# An antibody Fv against an actinomycete inorganic pyrophosphatase

## The starting design

The starting design is an antibody Fv, modelled against a mostly looped, acid-rich face of inorganic pyrophosphatase from Actinomycetes. The target sequence may represent only one domain of the enzyme. All structures and all shifts in binding described here come from computation, not experiment.

Target: MWEQANSLVGDAEIVIDRPAGTPHPKVSSFIYRLDYGFLSGTQGGDGEGIDVWVGSSPARTVSAVACTVDLLKRNAEVKFLWRCSSDEIALVEGFYAPQPQAPVVIHRPK

Starting design: VH: EVQLQQSGADLVKPGASVKLSCTASGFSVNTYPIHWVKQRPEQGLEWIGRIYARLDDIKYDPKFQGKATITTDTSSNTAYLQLSSLTSEDTAVYYCASLQFTRRGLEAYWGQGTSVTVSS VL: DIQMTQSPASLSASVGETVTITCRASGNIYGELAWYQQKQGKSPQLLVYSASNLADGVPSRFSGSGSGTQYSLKINSLQPEDFGSYYCQHLFIFPFTFGGGTKLEIK

The predicted pose of the binder on its target:
Amino acid sequence: MWEQANSLVGDAEIVIDRPAGTPHPKVSSFIYRLDYGFLSGTQGGDGEGIDVWVGSSPARTVSAVACTVDLLKRNAEVKFLWRCSSDEIALVEGFYAPQPQAPVVIHRPK
Amino acid sequence: EVQLQQSGADLVKPGASVKLSCTASGFSVNTYPIHWVKQRPEQGLEWIGRIYARLDDIKYDPKFQGKATITTDTSSNTAYLQLSSLTSEDTAVYYCASLQFTRRGLEAYWGQGTSVTVSS
Amino acid sequence: DIQMTQSPASLSASVGETVTITCRASGNIYGELAWYQQKQGKSPQLLVYSASNLADGVPSRFSGSGSGTQYSLKINSLQPEDFGSYYCQHLFIFPFTFGGGTKLEIK
């Protein structure tokens, strides 16, 4: 799974549409602490590109996966945390913590 | 509003190097990727590579590994294509382009092209 | 790497005719295909993205279709401004290779 995730993200065009420091479009108090966007040429649970968080680690790997279930939208998604350090994974977890559909975050095995 | 302005035509000798420029307006070369494309006379388009400076990510077609070097200078909002060890096969028009994906579509912006002629 | 095979390489047609240009990918590209028009001496311009979506300002006489490895661009009722060269490009996984091109000439 992790090797395939690395290839999927590494071979896709990453599109940053929520740069770090910008607010969430629906809830302006939720600030993206890392770059967030999607993988062009991929399809997630909603039929759009798979979402990705991008960190600053020099290692070009998927560091973690966030799994979300949204009961209102009847949707489940997998979001990749690409090049994220332990501190950056914690920032992503903090972004989701106040939200109703807080994800399960699965860290890449050491 | 979005434009890509490329440097003027170049006449160069075999074995030399050339560095082509592509200056963006209406967006930052740091924020959106810049692609480079080659077109030899009376020939089709060849994808050379792409730089996404914000992500420190550069991809090349294997055919251009060692031939082409793509860089950016964020302060001048300019991308560069350097071609080394020039031969007659490098005589072509070189385009820069920005393929700007959104969740709903794609916007494509192309520079006007730079003619490079390698004379013996 | 995925290679694009475009056909025909050249095509002659009259104003008012309907033409079809095809691209075949060496592997599945899942609809991640763009079509470009290039007029003599000009830069390419985007016509179609995601196989079937028209770019802004492109006339409805252009249509794209296909899935998997087989894709087509159809031009209904050719107009004088439609003559030129056409290229497909896949945008699925790097490298983003082009087809060989189709030169569309007036009869």

Residues are numbered sequentially along each chain rather than by an antibody scheme. Binder residues carry the label VH or VL; unlabelled residues belong to the target.

CDR-H2 lies along the target segment from Glu13 to Ile16 and also reaches Gly10, Asp35, Arg60 and Arg83. CDR-H3 sets a phenylalanine against Glu13, Val15 and Ser40, and an arginine against Asp17 and Asp51. CDR-L3 covers Asp11 to Glu13, while CDR-L1 meets Gly41. Each round edits the best design so far, called the reference, and is compared with it.

## Round 1: VH L55F

The first edit enlarges VH Leu55, in CDR-H2, to phenylalanine. The leucine rests against Ile14 and Ile16, and its backbone hydrogen-bonds to Arg83. Predicted affinity is much lower, and the starting design remains the reference. The variant cannot be placed reliably on the target. A rigid ring may fit poorly where a branched aliphatic side chain nestles against isoleucines.

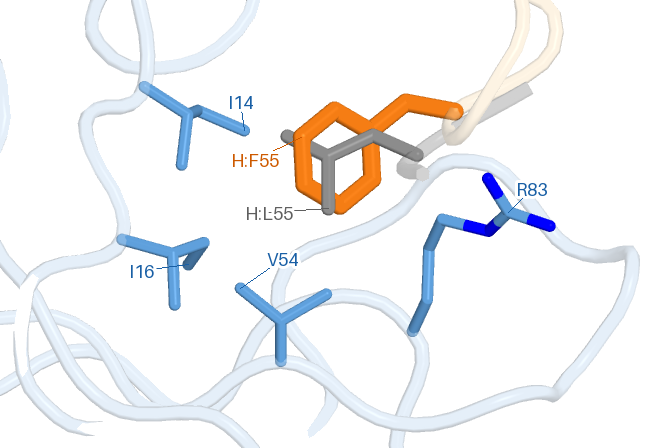
VH L55F beside Ile14, Ile16, Val54 and Arg83, with the old side chain in gray, the new one in orange and target residues in blue. Only one of the repeated predictions is pictured each time, with dashes for its possible hydrogen bonds; only those that persist from model to model count as bonds in the text.

## Round 2: VH Y52W

VH Tyr52, also in CDR-H2, hydrogen-bonds to the backbone of Ile16 and here becomes tryptophan. By the score the variant is far inferior, and it is discarded. No dependable binding mode emerges, perhaps because the indole is too bulky to lie so near the target's main chain.

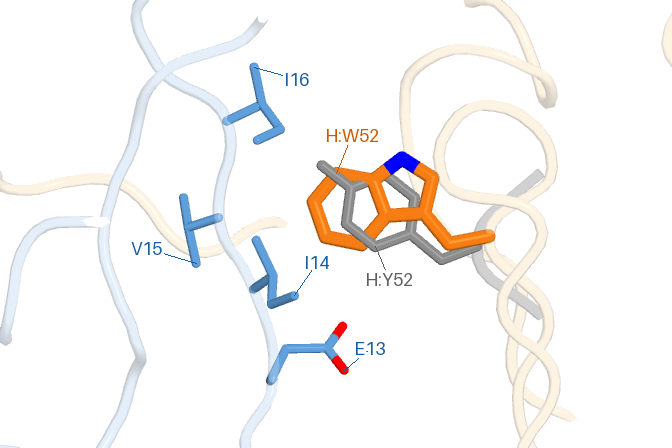
VH Y52W with target residues Glu13 to Ile16.

## Round 3: VL E32D

This edit shortens VL Glu32, which lies against Gly41 from CDR-L1, to aspartate. Predicted affinity falls steeply, so the glutamate stays. The model settles on no trustworthy complex, and the contact with glycine does not explain so large a response to so conservative a change.

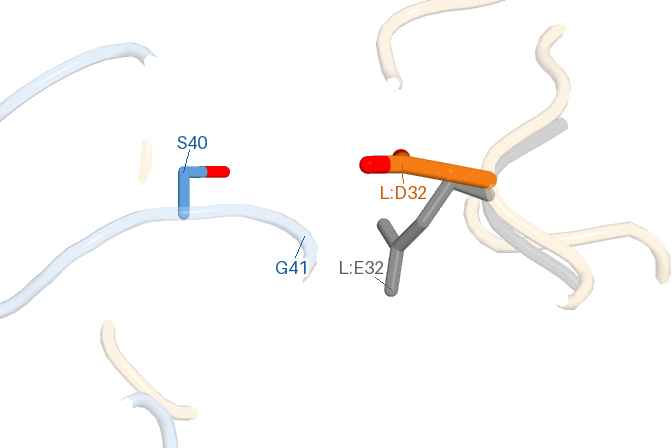
VL E32D near target Ser40 and Gly41.

## Round 4: VH Y52F

Replacing VH Tyr52 with phenylalanine removes the hydroxyl from the residue that hydrogen-bonds to the Ile16 backbone. The variant is superior by the score and becomes the reference. The hydrogen bond is gone, and the ring only grazes Glu13, Ile14 and Ile16. A partly buried hydroxyl must repay the cost of leaving water, and this one may not have done so. Read with the tryptophan result, this suggests a site suited to a compact, nonpolar ring.

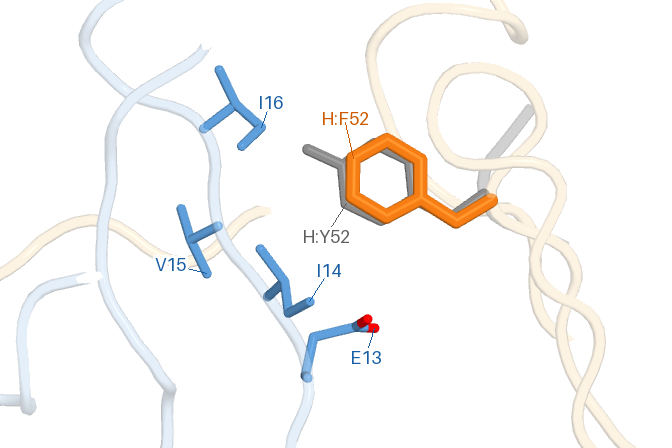
VH Y52F alongside target Glu13, Ile14, Val15 and Ile16.

## Round 5: VH R50M

VH Arg50 of CDR-H2 forms a salt bridge with Glu13, and the edit substitutes methionine. Predicted affinity is far lower than that of the reference, which is retained. The variant's placement is uncertain. Methionine offers a long, flexible side chain but no charge, so the likely problem is a Glu13 carboxylate left in the interface without its partner.

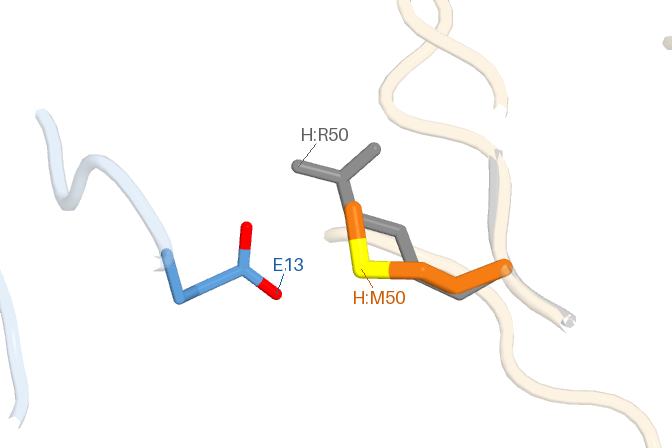
VH R50M, superimposed on the earlier design's pose, with target Glu13.

## Round 6: VH R103H

In CDR-H3, VH Arg103 makes salt bridges to Asp17 and Asp51 and leans on Phe38. Changing it to histidine gives a design that is greatly inferior by the score and is not kept. No convincing pose is found. Histidine is shorter and mostly neutral at physiological pH, and probably cannot serve the aspartates as a guanidinium group does.

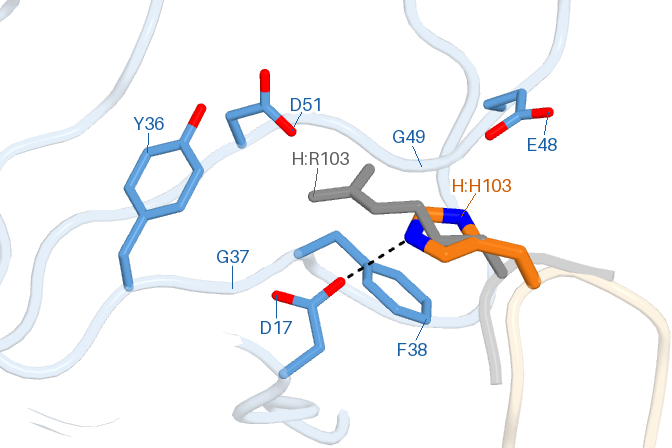
VH R103H among target residues including Asp17, Phe38 and Asp51.

## Round 7: VH F52Y, F101Y and T102R

These edits restore tyrosine at VH position 52 and alter neighboring residues in CDR-H3. In the reference, VH Phe52 lightly contacts Glu13, Ile14 and Ile16; VH Phe101 sits against Glu13, Val15 and Ser40; and VH Thr102 brushes Phe38. Predicted affinity is lower, and the set is dropped. The modelled complex is too uncertain to yield contacts. Undoing the favorable edit of round 4 may contribute, but the loss cannot be apportioned.

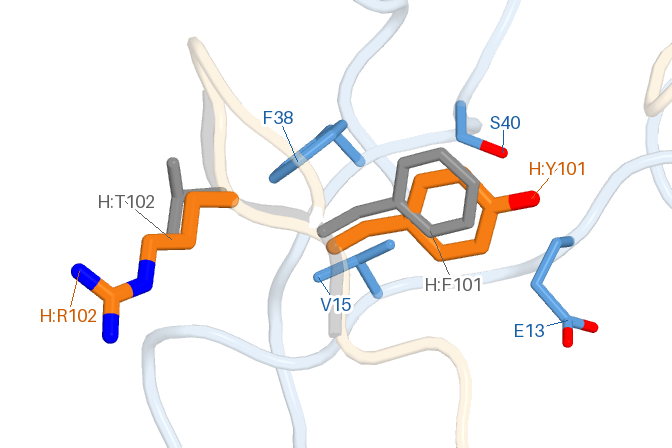
VH F101Y and T102R with target Glu13, Val15, Phe38 and Ser40.

## Round 8: VL F94Y

VL Phe94, in CDR-L3, lies across Asp11, Ala12 and Glu13 and shares a main-chain hydrogen bond with Asp11. The edit adds a hydroxyl to its ring. The score marks the variant as far inferior, leaving the reference unchanged. It has no well-defined pose. Tyrosine could in principle keep the backbone bond, so the likelier difficulty is a hydroxyl that lacks room or a partner.

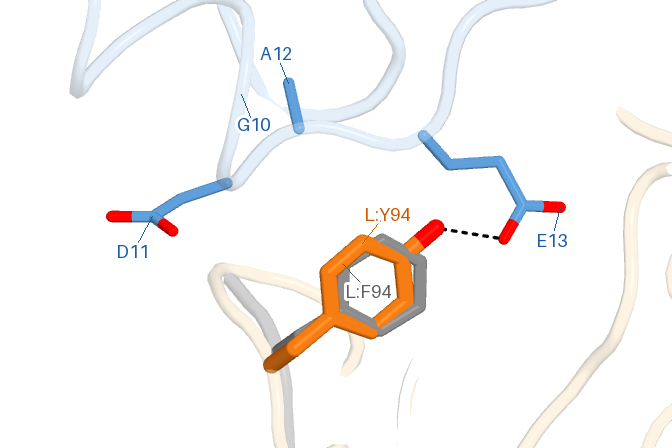
VL F94Y over target residues Gly10 to Glu13.

## Round 9: VH R54V, D57Y and K59L

Here charged residues of CDR-H2 become uncharged ones. VH Arg54 forms a salt bridge with Asp35, VH Asp57 does so with Arg60, and VH Lys59 hydrogen-bonds to the Gly10 backbone. Predicted affinity drops sharply, and none of the edits is carried forward. The Fv is no longer docked with any certainty. Losing these polar links together is a plausible cause, though no single edit can be blamed.

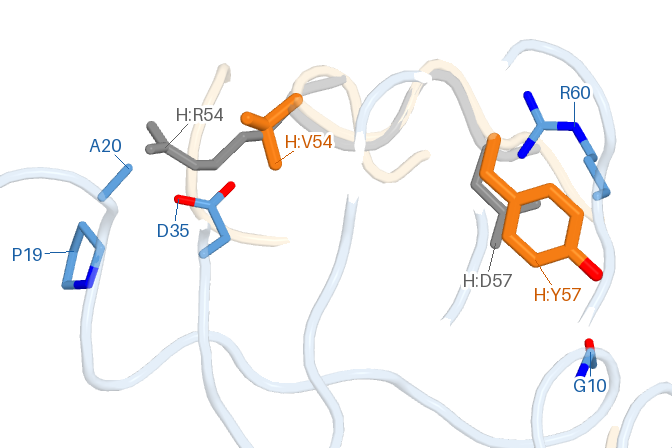
VH D57Y and R54V, overlaid on the earlier design's pose, with target residues including Asp35 and Arg60.

## Round 10: VH R103N

Asparagine now replaces VH Arg103, the partner of Asp17, Asp51 and Phe38. This design is far inferior by the score, so arginine remains. The prediction gives no credible arrangement of the complex. Asparagine can donate hydrogen bonds but, like histidine, lacks arginine's reach and steady positive charge, which this acidic site appears to need.

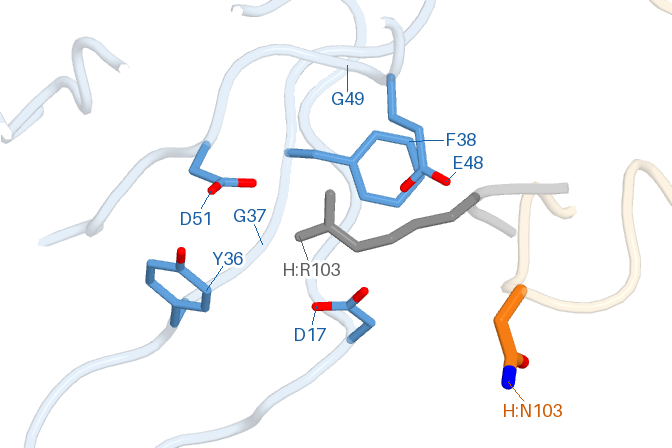
VH R103N, mapped onto the earlier design's pose, near target Asp17, Phe38 and Asp51.

## Round 11: VH R104E with VL F94H and F96Y

This round reverses the charge of VH Arg104, a CDR-H3 residue salt-bridged to Glu48. It also changes VL Phe94, which covers Asp11 to Glu13 and bonds to the Asp11 backbone, and VL Phe96, which just reaches Glu13. The combination has much lower predicted affinity and is set aside. Its binding mode is unresolved. The new glutamate may repel Glu48, and more polar rings may suit CDR-L3 poorly, but these effects are not separated.

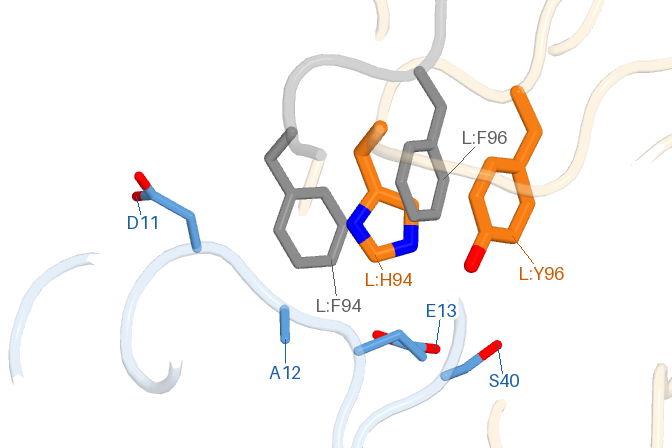
VL F94H and F96Y with target Asp11, Ala12, Glu13 and Ser40.

## Round 12: VH F101Y

VH Phe101, whose ring contacts Glu13, Val15 and Ser40, is changed to tyrosine on its own. The result is far inferior by the score and is rejected. Again there is no reliable complex to inspect. The hydroxyl may crowd a snug site or be buried without a partner. This edit could account for the decline in round 7, although that combination lost less ground, for reasons the contacts do not reveal.

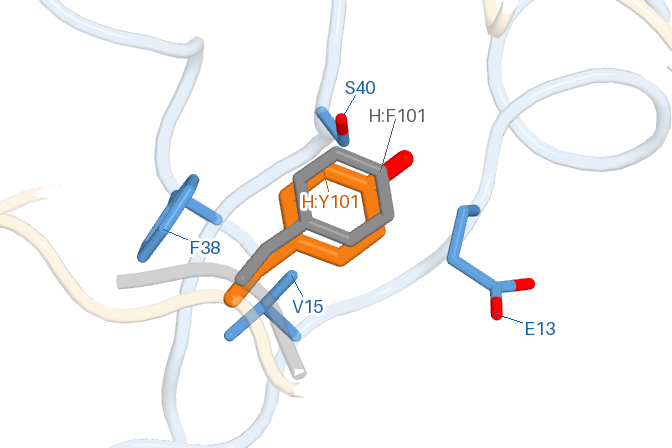
VH F101Y beside target Glu13, Val15, Phe38 and Ser40.

## Round 13: VH K59Y

Tyrosine takes the place of VH Lys59, which hydrogen-bonds to the backbone of Gly10. Affinity is predicted to be much lower, and the lysine is kept. The model cannot position the variant with assurance. A stiff, neutral ring may be unable to reproduce the way a flexible amine reaches the main chain next to acidic Asp11.

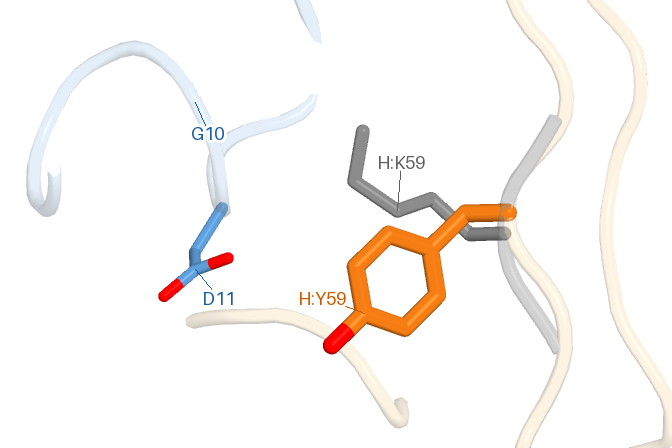
VH K59Y near target Gly10 and Asp11.

## Round 14: VL I93K

VL Ile93 of CDR-L3 rests against Asp11, and the edit makes it lysine. By the score the variant is far superior, and it becomes the new reference. The lysine still lies against Asp11, with no salt bridge evident. The gain may be broadly electrostatic: its methylene groups preserve the contact while its positive charge complements an acidic patch.

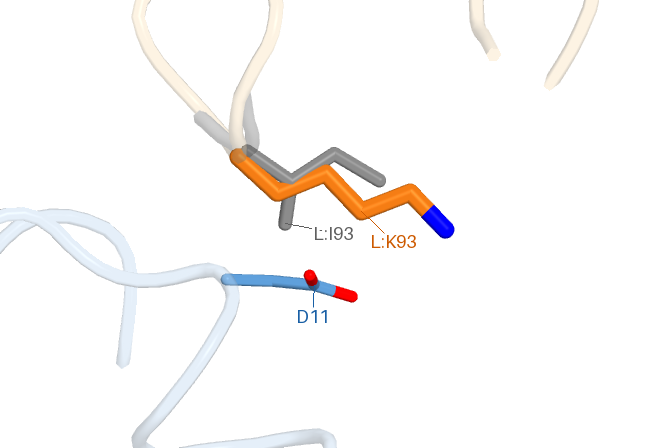
VL I93K next to target Asp11.

## Round 15: VH L55F

The edit of round 1 is repeated in a background carrying VH Y52F and VL I93K, where VH Leu55 contacts Ile14 and keeps its backbone bond to Arg83. Predicted affinity is once more far lower, and leucine is retained. No secure pose results. The same outcome in both backgrounds supports a local mismatch in size or shape.

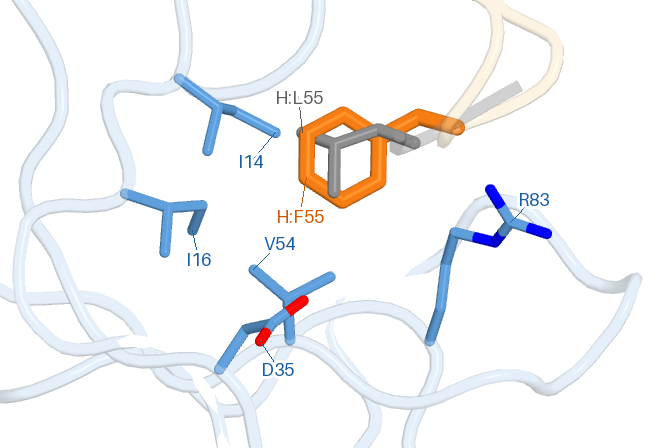
VH L55F with target Ile14, Ile16, Asp35, Val54 and Arg83.

## Round 16: VH E107R with VL Y30F and E32N

VH Glu107, in CDR-H3, has no persistent contact with the target. In CDR-L1, VL Tyr30 skims Gln43 and VL Glu32 lies against Gly41. Editing them together gives a design that is superior by the score and takes over as the reference. Neither VH Arg107 nor VL Phe30 holds a lasting contact, and VL Asn32 only brushes Gly41, so direct contacts do not explain the gain. A more positive Fv may better suit the acidic surface, but no edit can be credited individually. Asparagine is about the size of aspartate, which suggests that shortening alone does not explain round 3.

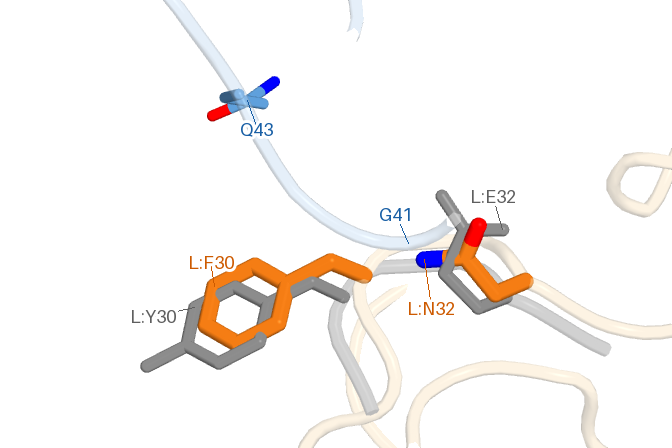
VL E32N and Y30F near target Gly41 and Gln43.

## The final design

The best design overall is that of round 16, carrying VH Y52F and E107R with VL Y30F, E32N and I93K. Its predicted affinity is far higher than that of the starting design, and its interface is modelled with confidence.

Final design: VH: EVQLQQSGADLVKPGASVKLSCTASGFSVNTYPIHWVKQRPEQGLEWIGRIFARLDDIKYDPKFQGKATITTDTSSNTAYLQLSSLTSEDTAVYYCASLQFTRRGLRAYWGQGTSVTVSS VL: DIQMTQSPASLSASVGETVTITCRASGNIFGNLAWYQQKQGKSPQLLVYSASNLADGVPSRFSGSGSGTQYSLKINSLQPEDFGSYYCQHLFKFPFTFGGGTKLEIK

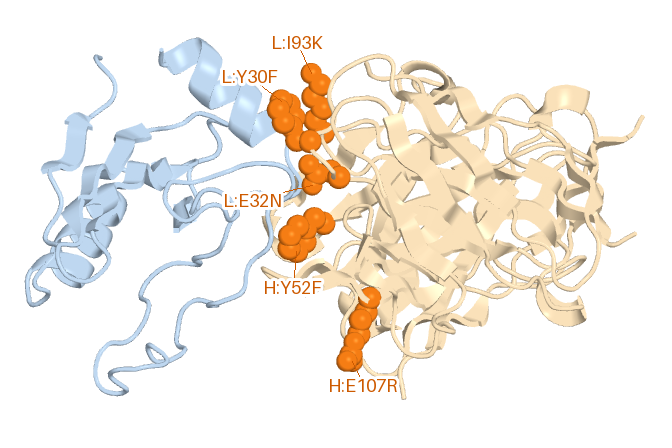
The whole final complex, with the target in pale blue, the binder in pale orange and the side chains that differ from the start as orange spheres.

## What this target wants from a binder

The predictions favor positive side chains facing the target's carboxylates. The clearest cases are arginine at VH 50 for Glu13, arginine at VH 103 for Asp17 and Asp51, and lysine at VL 93 beside Asp11. VH Arg54 and VH Arg104 pair with Asp35 and Glu48, though each was edited only in combination. Target Arg60 takes an acidic partner, VH Asp56 in the final model. Lysine is also preferred to tyrosine at VH 59, although it is not among the final model's main contacts.

Among these charges, the predictions favor nonpolar side chains of closely matched size: phenylalanine at VH 52 against Ile16, leucine at VH 55 against Ile14, phenylalanine at VH 101 against Glu13, Val15 and Ser40, and phenylalanine at VL 94 across Asp11 to Glu13. Backbone hydrogen bonds from VH Leu55 to Arg83 and from VL Phe94 to Asp11 persist from start to finish.

The predictions disfavor neutralizing the salt-bridging arginines, placing bulkier rings at VH 52 or VH 55, putting tyrosine in place of those phenylalanines, and introducing aspartate at VL 32. On this surface, even a conservative edit can carry a large predicted cost.